# Shaping a nanobody against a colicin E3-like ribonuclease domain

How do you grip a surface that is partly greasy, partly acidic and partly bare backbone? A binder has to cover the nonpolar patches without stranding charges or hydrogen-bonding groups away from water. That is the problem at this site on a colicin E3-like ribonuclease domain-containing protein from Mycobacteriales.

Target sequence: MTYTPLPRDSPFLAGLERVSRNGGPHRFRDDDYIYEYDPTHGGELEIYNRQGYHRGVANVMTGEVIKPAVKGRRIDV

Starting nanobody: QVQLVESGGGLVQAGGSLRLSCAASGFTSRNAPRYWYRQAPGKEREWVAAITGFGGFTEYADSVKGRFTISRDNAKNTVYLQMNSLKPEDTAVYYCYVSRGTSYWGQGTQVTVSA

The predicted pose of the binder on its target:
């Protein structure tokens, strides 16, 4: 399993607000979505709606969705 | 269908200024983060600037900090790039970009900075 640290220079993340948290994955947001950084699989963003339901997986540099939503996957919001 | 249309490019002498605009249509997320990229001949497309939907916070590539300013008018669904103190190295096609599910790129506007 490959660990990929959060990129310091992601253009997509530069447009997002970083969310302060006590532990857990790096979290970002915009007006519509919450993004959590997954350092596995070469580094990906997990996308959730504002109610915490999973909506897909995105490329961390571009924000383009590369995998579909996973049914039942959630986060605390 | 989402369309992004850049305008405001042209030929300008070094030290000059240009203001680029990117109007979006068919796009429902008026507060989505917005981005400018550029691509010089023979080079990879590179990120230039970003603006958040929240509070309008901005970020810039090091090569343009202090010279370029990104701004937005959400009522017009338009993003701007004010480019000051232009250098020949800024010569490129400038693209606006947004991602909502998929990537949307404008067709680009040419900026040419002569010595």
């Amino acid at each position: 399993m490959t660990y990929t640290p959060l990129p310091r220079d992601s253009p997509f993340l530069a447009g997002l607000e970083r969310v302060s948290r006590n532990g857990g994955p790096h979290r970002f947001r915009d007006d519509d979505y919450i993004y959590e950084y997954d350092p596995t699989h070469g580094g990906e963003l997990e996308i959730y709606n504002r109610q915490g339901y999973h909506r897909g997986v995105a490329n961390v540099m571009t924000g383009e969705v590369i995998k579909p939503a996973v049914k039942g996957r959630r986060i605390d919001v | 269908q989402v369309q992004l249309v850049e305008s405001g490019g042209g030929l300008v002498q070094a030290g000059g200024s240009l203001r680029l605009s990117c109007a979006a249509s068919g796009f429902t997320s008026r507060n989505a983060p917005r981005y400018w990229y550029r691509q010089a001949p023979g080079k990879e497309r590179e990120w230039v600037a970003a603006i958040t939907g929240f509070g309008g916070f901005t970020e810039y590539a090091d090569s343009v900090k202090g010279r370029f300013t990104i701004s937005r008018d959400n009522a017009k669904n338009t993003v701007y790039l004010q480019m000051n103190s232009l250098k020949p190295e800024d010569t490129a096609v400038y693209y606006c970009y947004v991602s909502r599910g998929t990537s949307y790129w404008g067709q680009g506007t040419q900026v040419t900075v002569s010595a």

All structures and outcomes here are computed, not measured, so real binding may differ. Numbering is sequential along each chain, not an antibody scheme. Mutations are always in the binder, and each step is compared with the baseline, the best design so far.

## 1. Phe54Ser and Gly56Arg

In CDR2, Phe54 rests against target Asp31, while Gly56 has no steady contact. Swapped into the baseline, the pair boosts predicted binding, and both carry forward. Ser54 and Arg56 only graze target Glu17, but binder Phe57 now leans on it. Trading a greasy ring for polar and positive groups plausibly suits this acidic edge, though neither mutation can be credited alone.

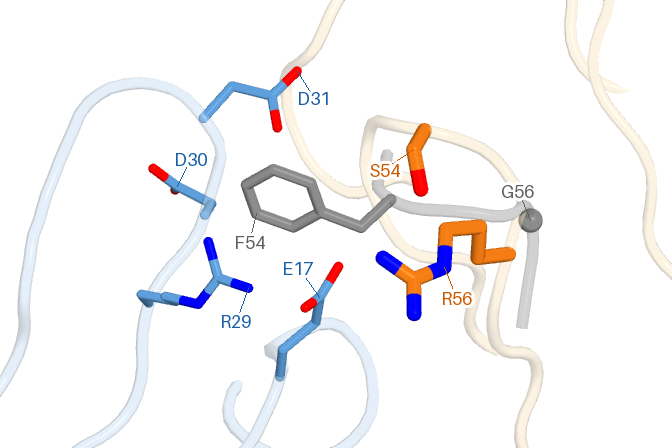
Phe54Ser and Gly56Arg near target Glu17, Arg29, Asp30 and Asp31, with old side chains gray, new ones orange and target residues blue. These views use one predicted model apiece and draw its polar contacts as dashes; a bond that most other predictions lack is treated as absent in the text.

## 2. Thr52Ser and Tyr97His

Thr52 in CDR2 brushes target Gly15, Leu16 and Glu17, and Tyr97 in CDR3 hydrogen-bonds to the backbone of target Thr62. The predicted verdict is essentially unchanged binding, so the baseline stays. Ser52 brushes only Gly15, and His97 has no steady contact. Binder Ser99 picks up the Thr62 bond and meets target Phe12, which may compensate.

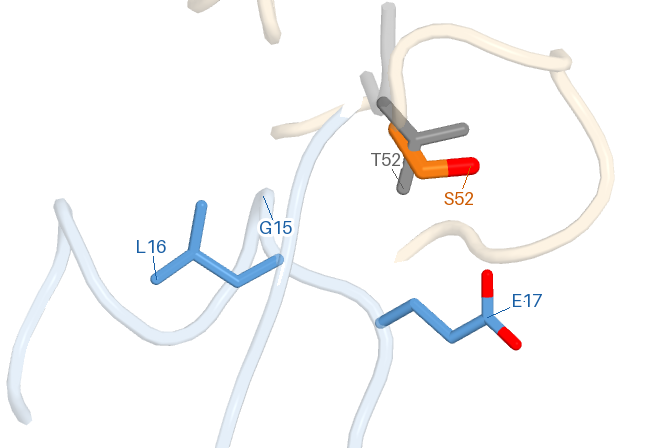
Thr52Ser beside target Gly15, Leu16 and Glu17.

## 3. Tyr35Val

Binder Tyr35 in CDR1 covers target Pro11, Phe12 and Gly15 and hydrogen-bonds to the Phe12 backbone. Under Tyr35Val, predicted affinity moves sharply downward, and no reliable complex emerges. Valine presumably lacks the reach to cover this helical patch, and it has no hydroxyl for the bond.

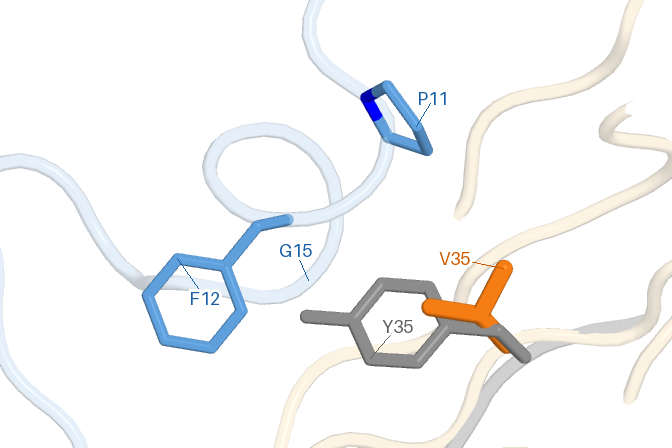
Tyr35Val with target Pro11, Phe12 and Gly15.

## 4. Ser99Ala

Ser99 in CDR3 sits against target Gly63 and hydrogen-bonds to its backbone. Modeled as alanine, it appears to enhance binding, and Ala99 joins the baseline. The Gly63 contact survives without the bond. Perhaps that bond never repaid the cost of pulling a hydroxyl away from water.

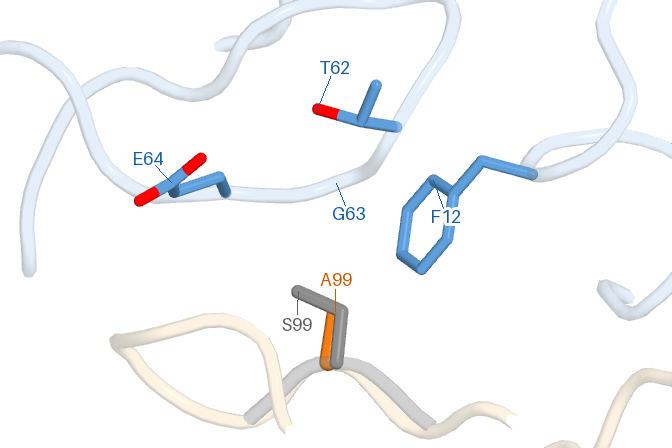
Ser99Ala among target Phe12, Thr62, Gly63 and Glu64.

## 5. Ser54Pro and Ser103Arg

Ser54 grazes target Glu17, and Ser103 in CDR3 hydrogen-bonds to target Glu64. Given these mutations, predicted binding drops steeply. Pro54 skims Glu17 and target Asp31, while Arg103 lies against target Thr62 and forms a salt bridge with Glu64. These favorable-looking contacts don't explain the loss. Proline may strain CDR2, but either mutation could be responsible.

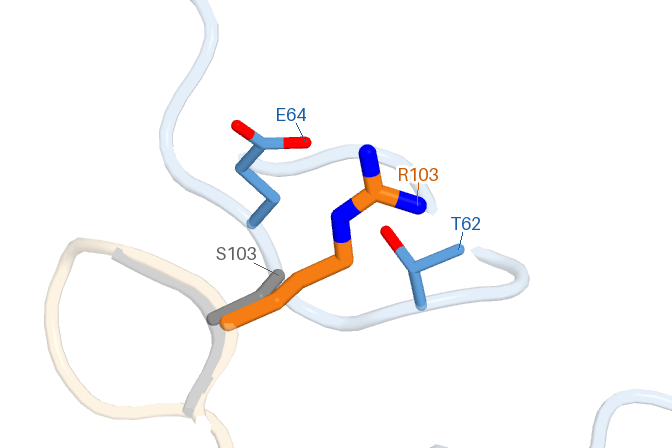
Ser103Arg beside target Thr62 and Glu64.

## 6. Tyr97Phe and Ser103Asp

Tyr97 and Ser103 hydrogen-bond to the target's Thr62 backbone and Glu64, respectively. Swapped in together, the mutations severely impair modeled binding. Phe97, lacking the hydroxyl, only grazes Thr62, and Asp103 puts a negative charge against Glu64. Repulsion is a likely contributor, but the two effects can't be separated.

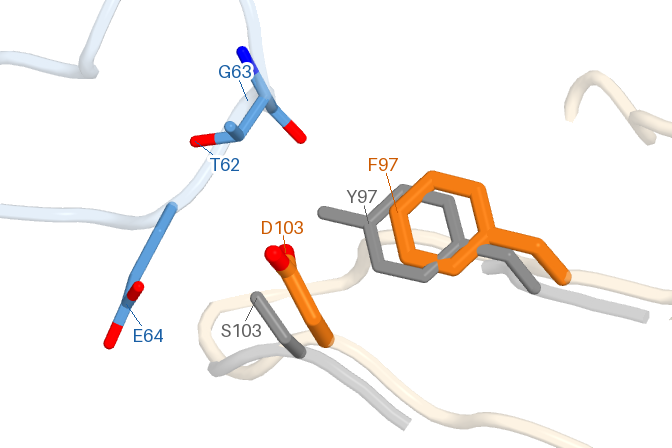
Tyr97Phe and Ser103Asp near target Thr62, Gly63 and Glu64.

## 7. Arg100Thr

Arg100 in CDR3 forms salt bridges with target Asp30 and Asp32, lies against target Tyr33 and hydrogen-bonds to target Tyr35. The computed verdict is greatly reduced binding. Thr100 just brushes Asp32 and Tyr33, and binder Gly101 loses its backbone bond to target Val65. A short, neutral side chain apparently can't replace arginine's reach and charge.

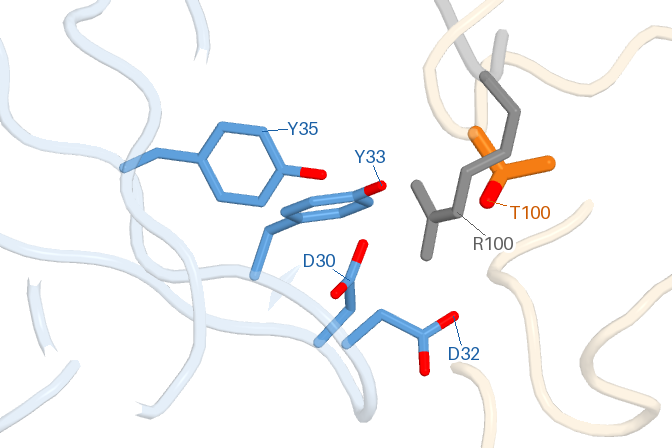
Arg100Thr with target Asp30, Asp32, Tyr33 and Tyr35.

## 8. Pro33Phe

Pro33 in CDR1 nestles against target Gly15, Leu16 and Asp30. Under Pro33Phe, expected affinity falls a long way, and the binder finds no dependable placement. The larger ring probably crowds this close approach, and losing proline's rigidity may also reshape the loop.

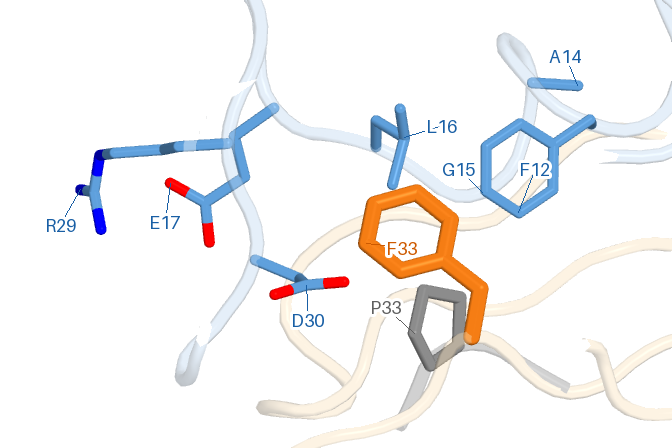
Pro33Phe, laid onto the earlier design's pose, near target Phe12, Gly15, Leu16 and Asp30.

## 9. Ser54Tyr and Gly101Asp

Ser54 grazes target Glu17, while Gly101 in CDR3 makes a backbone-to-backbone hydrogen bond with target Val65. Modeled together, the mutations appear to impair binding badly. Tyr54 rests on target Asp31, and Asp101 loses the backbone bond, only skimming Val65 and target Tyr33. A carboxylate may suit those largely nonpolar neighbors poorly, though restoring a ring at 54 could also cost something.

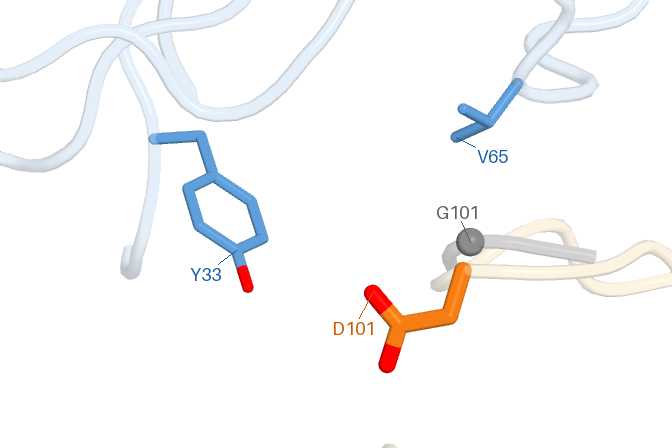
Gly101Asp beside target Tyr33 and Val65.

## 10. Gly101Leu

Gly101 offers target Val65 its backbone bond but no side chain. Given leucine here, predicted binding rises, and Leu101 enters the baseline. It keeps the bond and settles among target Tyr33, Ile47, Arg55 and Val65, while binder Ala99 gains contact with target Phe12. Leucine likely fills a mostly hydrophobic hollow that glycine leaves empty.

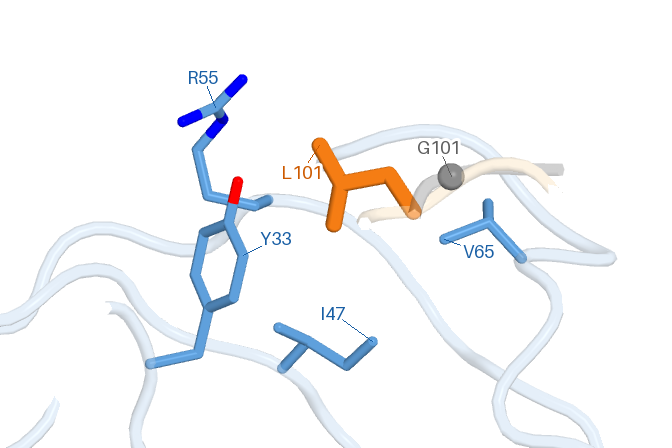
Gly101Leu among target Tyr33, Ile47, Arg55 and Val65.

## 11. Asn31Asp

Asn31 in CDR1 touches and hydrogen-bonds to target Asp31. Swapped into the baseline, Asn31Asp weakens predicted binding. The shape is nearly identical, but a hydrogen-bond donor becomes a negative charge facing another, which probably explains the loss. Binder Arg56 gains a salt bridge to target Glu17, but Arg100 and Leu101 lose their hydrogen bonds to target Tyr35 and Val65.

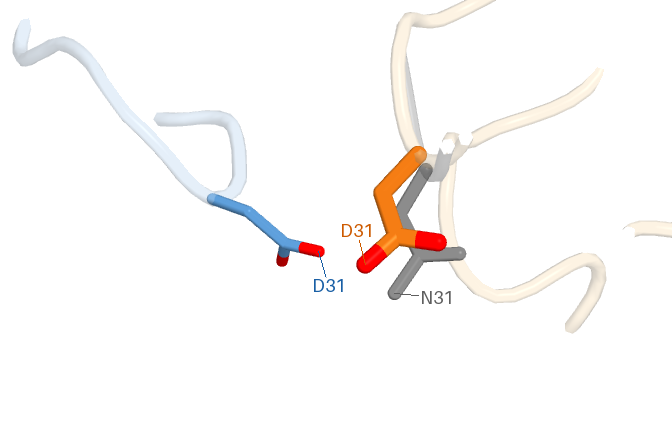
Asn31Asp next to target Asp31.

## 12. Tyr97Ser

Tyr97 reaches the target's Thr62 backbone with its hydroxyl. The predicted verdict on Tyr97Ser is much weaker binding. Ser97 makes no steady contact, binder Ala99 leaves target Phe12 and Gly63, and Arg100 loses its bridge to target Asp30. Since histidine is tolerated in step 2 (alongside Thr52Ser) without the bond, the ring's bulk may help hold CDR3 in place.

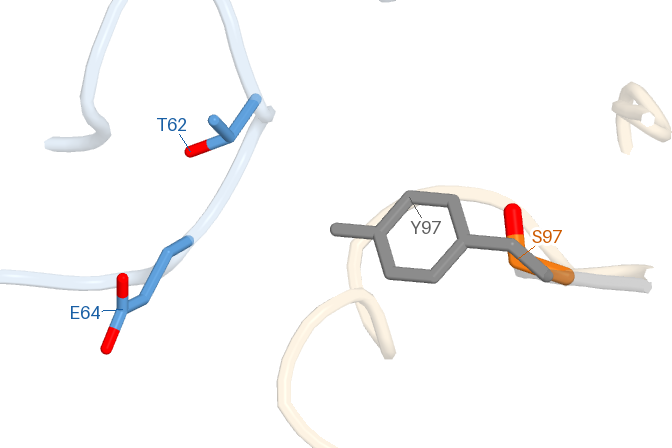
Tyr97Ser near target Thr62 and Glu64.

## 13. Leu101Trp

Leu101 sits among target Tyr33, Ile47, Arg55 and Val65. Under Leu101Trp, modeled affinity moves downward. Trp101 keeps the backbone bond and the other neighbors but misses Ile47, and binder Ala99 loses target Phe12. The broad, flat indole probably can't enter the hollow as deeply as leucine.

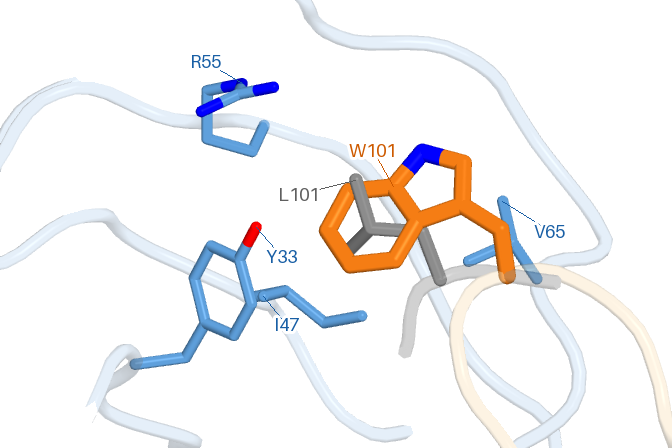
Leu101Trp among target Tyr33, Ile47, Arg55 and Val65.

## 14. Tyr97Thr

The baseline's Tyr97 hydrogen-bonds to the backbone of target Thr62. Modeled as threonine, it appears to impair binding heavily. Thr97 has no steady contact, and binder Ala99 and Leu101 slip off target Gly63 and Tyr33, respectively. As with serine, a hydroxyl on a short stalk seems a poor substitute for a ring.

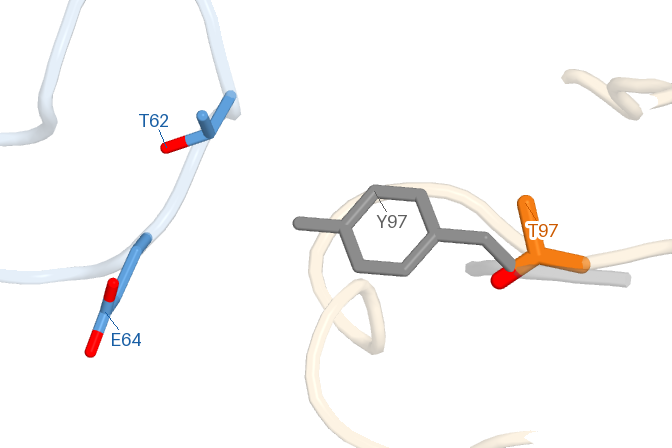
Tyr97Thr near target Thr62 and Glu64.

## 15. Pro33Ile and Tyr35Ile

Together, binder Pro33 and Tyr35 cover target Pro11, Phe12, Gly15, Leu16 and Asp30. Given isoleucine at both, predicted binding plunges, with no trustworthy arrangement of the complex. The blame can't be divided, but steps 3 and 8 suggest that each position needs more than just a hydrophobic side chain.

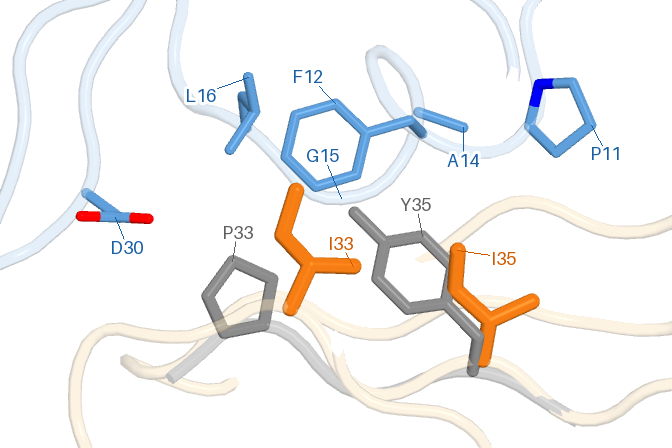
Pro33Ile and Tyr35Ile, laid onto the earlier design's pose, near target Pro11, Phe12, Gly15, Leu16 and Asp30.

## 16. Thr52Leu and Leu101Ala

Thr52 lies against target Gly15, and Leu101 fills the hollow by target Ile47. Swapped in together, the mutations greatly impair predicted binding and leave the docking uncertain. Alanine would vacate most of the hollow, but earlier designs dock with only glycine there, so crowding by Leu52 is a reasonable, unproven suspect.

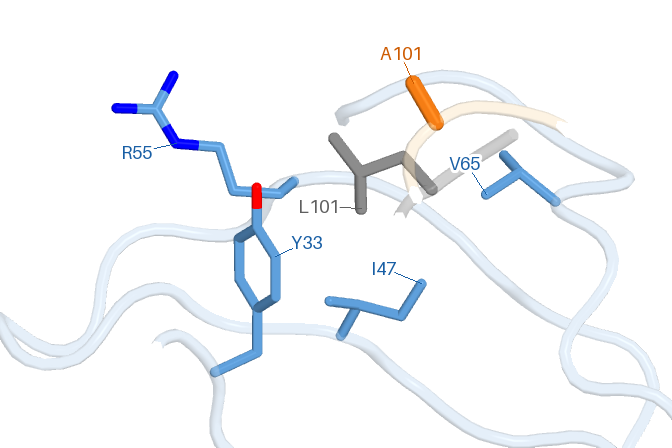
Leu101Ala among target Tyr33, Ile47, Arg55 and Val65.

## 17. Ala99Lys

Ala99 fits against target Phe12 and Gly63. The computed verdict on Ala99Lys is sharply reduced binding. Lys99 keeps both neighbors, reaches target Glu64 and hydrogen-bonds to the Gly63 backbone. However, binder Arg100 and Leu101 lose their hydrogen bonds to target Tyr35 and Val65, suggesting that the long, charged side chain displaces the loop.

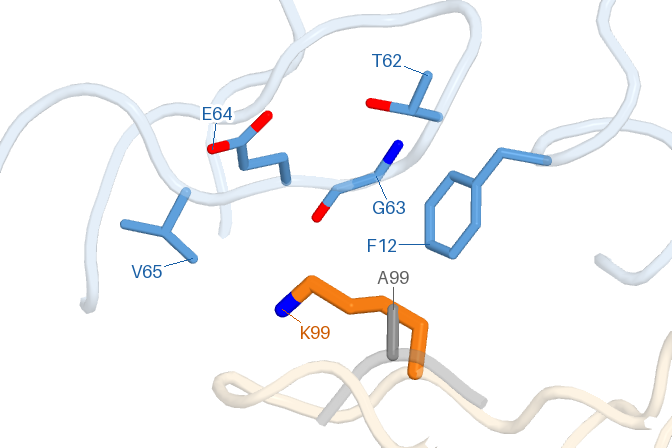
Ala99Lys among target Phe12, Thr62, Gly63, Glu64 and Val65.

## What this target wants from a binder

The best design comes from step 10 and carries Phe54Ser, Gly56Arg, Ser99Ala and Gly101Leu. It is predicted to bind far better than the start, with a confidently modeled interface.

Final sequence: QVQLVESGGGLVQAGGSLRLSCAASGFTSRNAPRYWYRQAPGKEREWVAAITGSGRFTEYADSVKGRFTISRDNAKNTVYLQMNSLKPEDTAVYYCYVARLTSYWGQGTQVTVSA

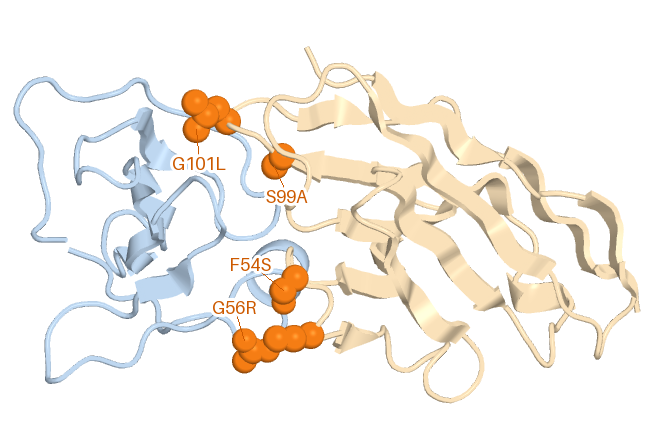
The final complex, target pale blue and binder pale orange, with side chains that differ from the start as orange spheres.

In CDR1, the predictions favor compact Pro33 and aromatic Tyr35 over the target's helical patch, and neutral Asn31 facing target Asp31. In CDR2, they favor Ser54 and Arg56 as a pair, although neither holds a steady contact in the final model.

In CDR3, they favor Tyr97's ring, a small nonpolar residue at 99, arginine at 100 for the target's aspartates, and leucine at 101 to fill the hollow while its backbone bonds to target Val65.

They disfavor negative charge beside the target's carboxylates, short side chains at 35, 97 or 100, and excess bulk at 33, 99 or 101. An added hydrogen bond or salt bridge is no guarantee of better predicted binding, especially when neighboring residues lose their own contacts.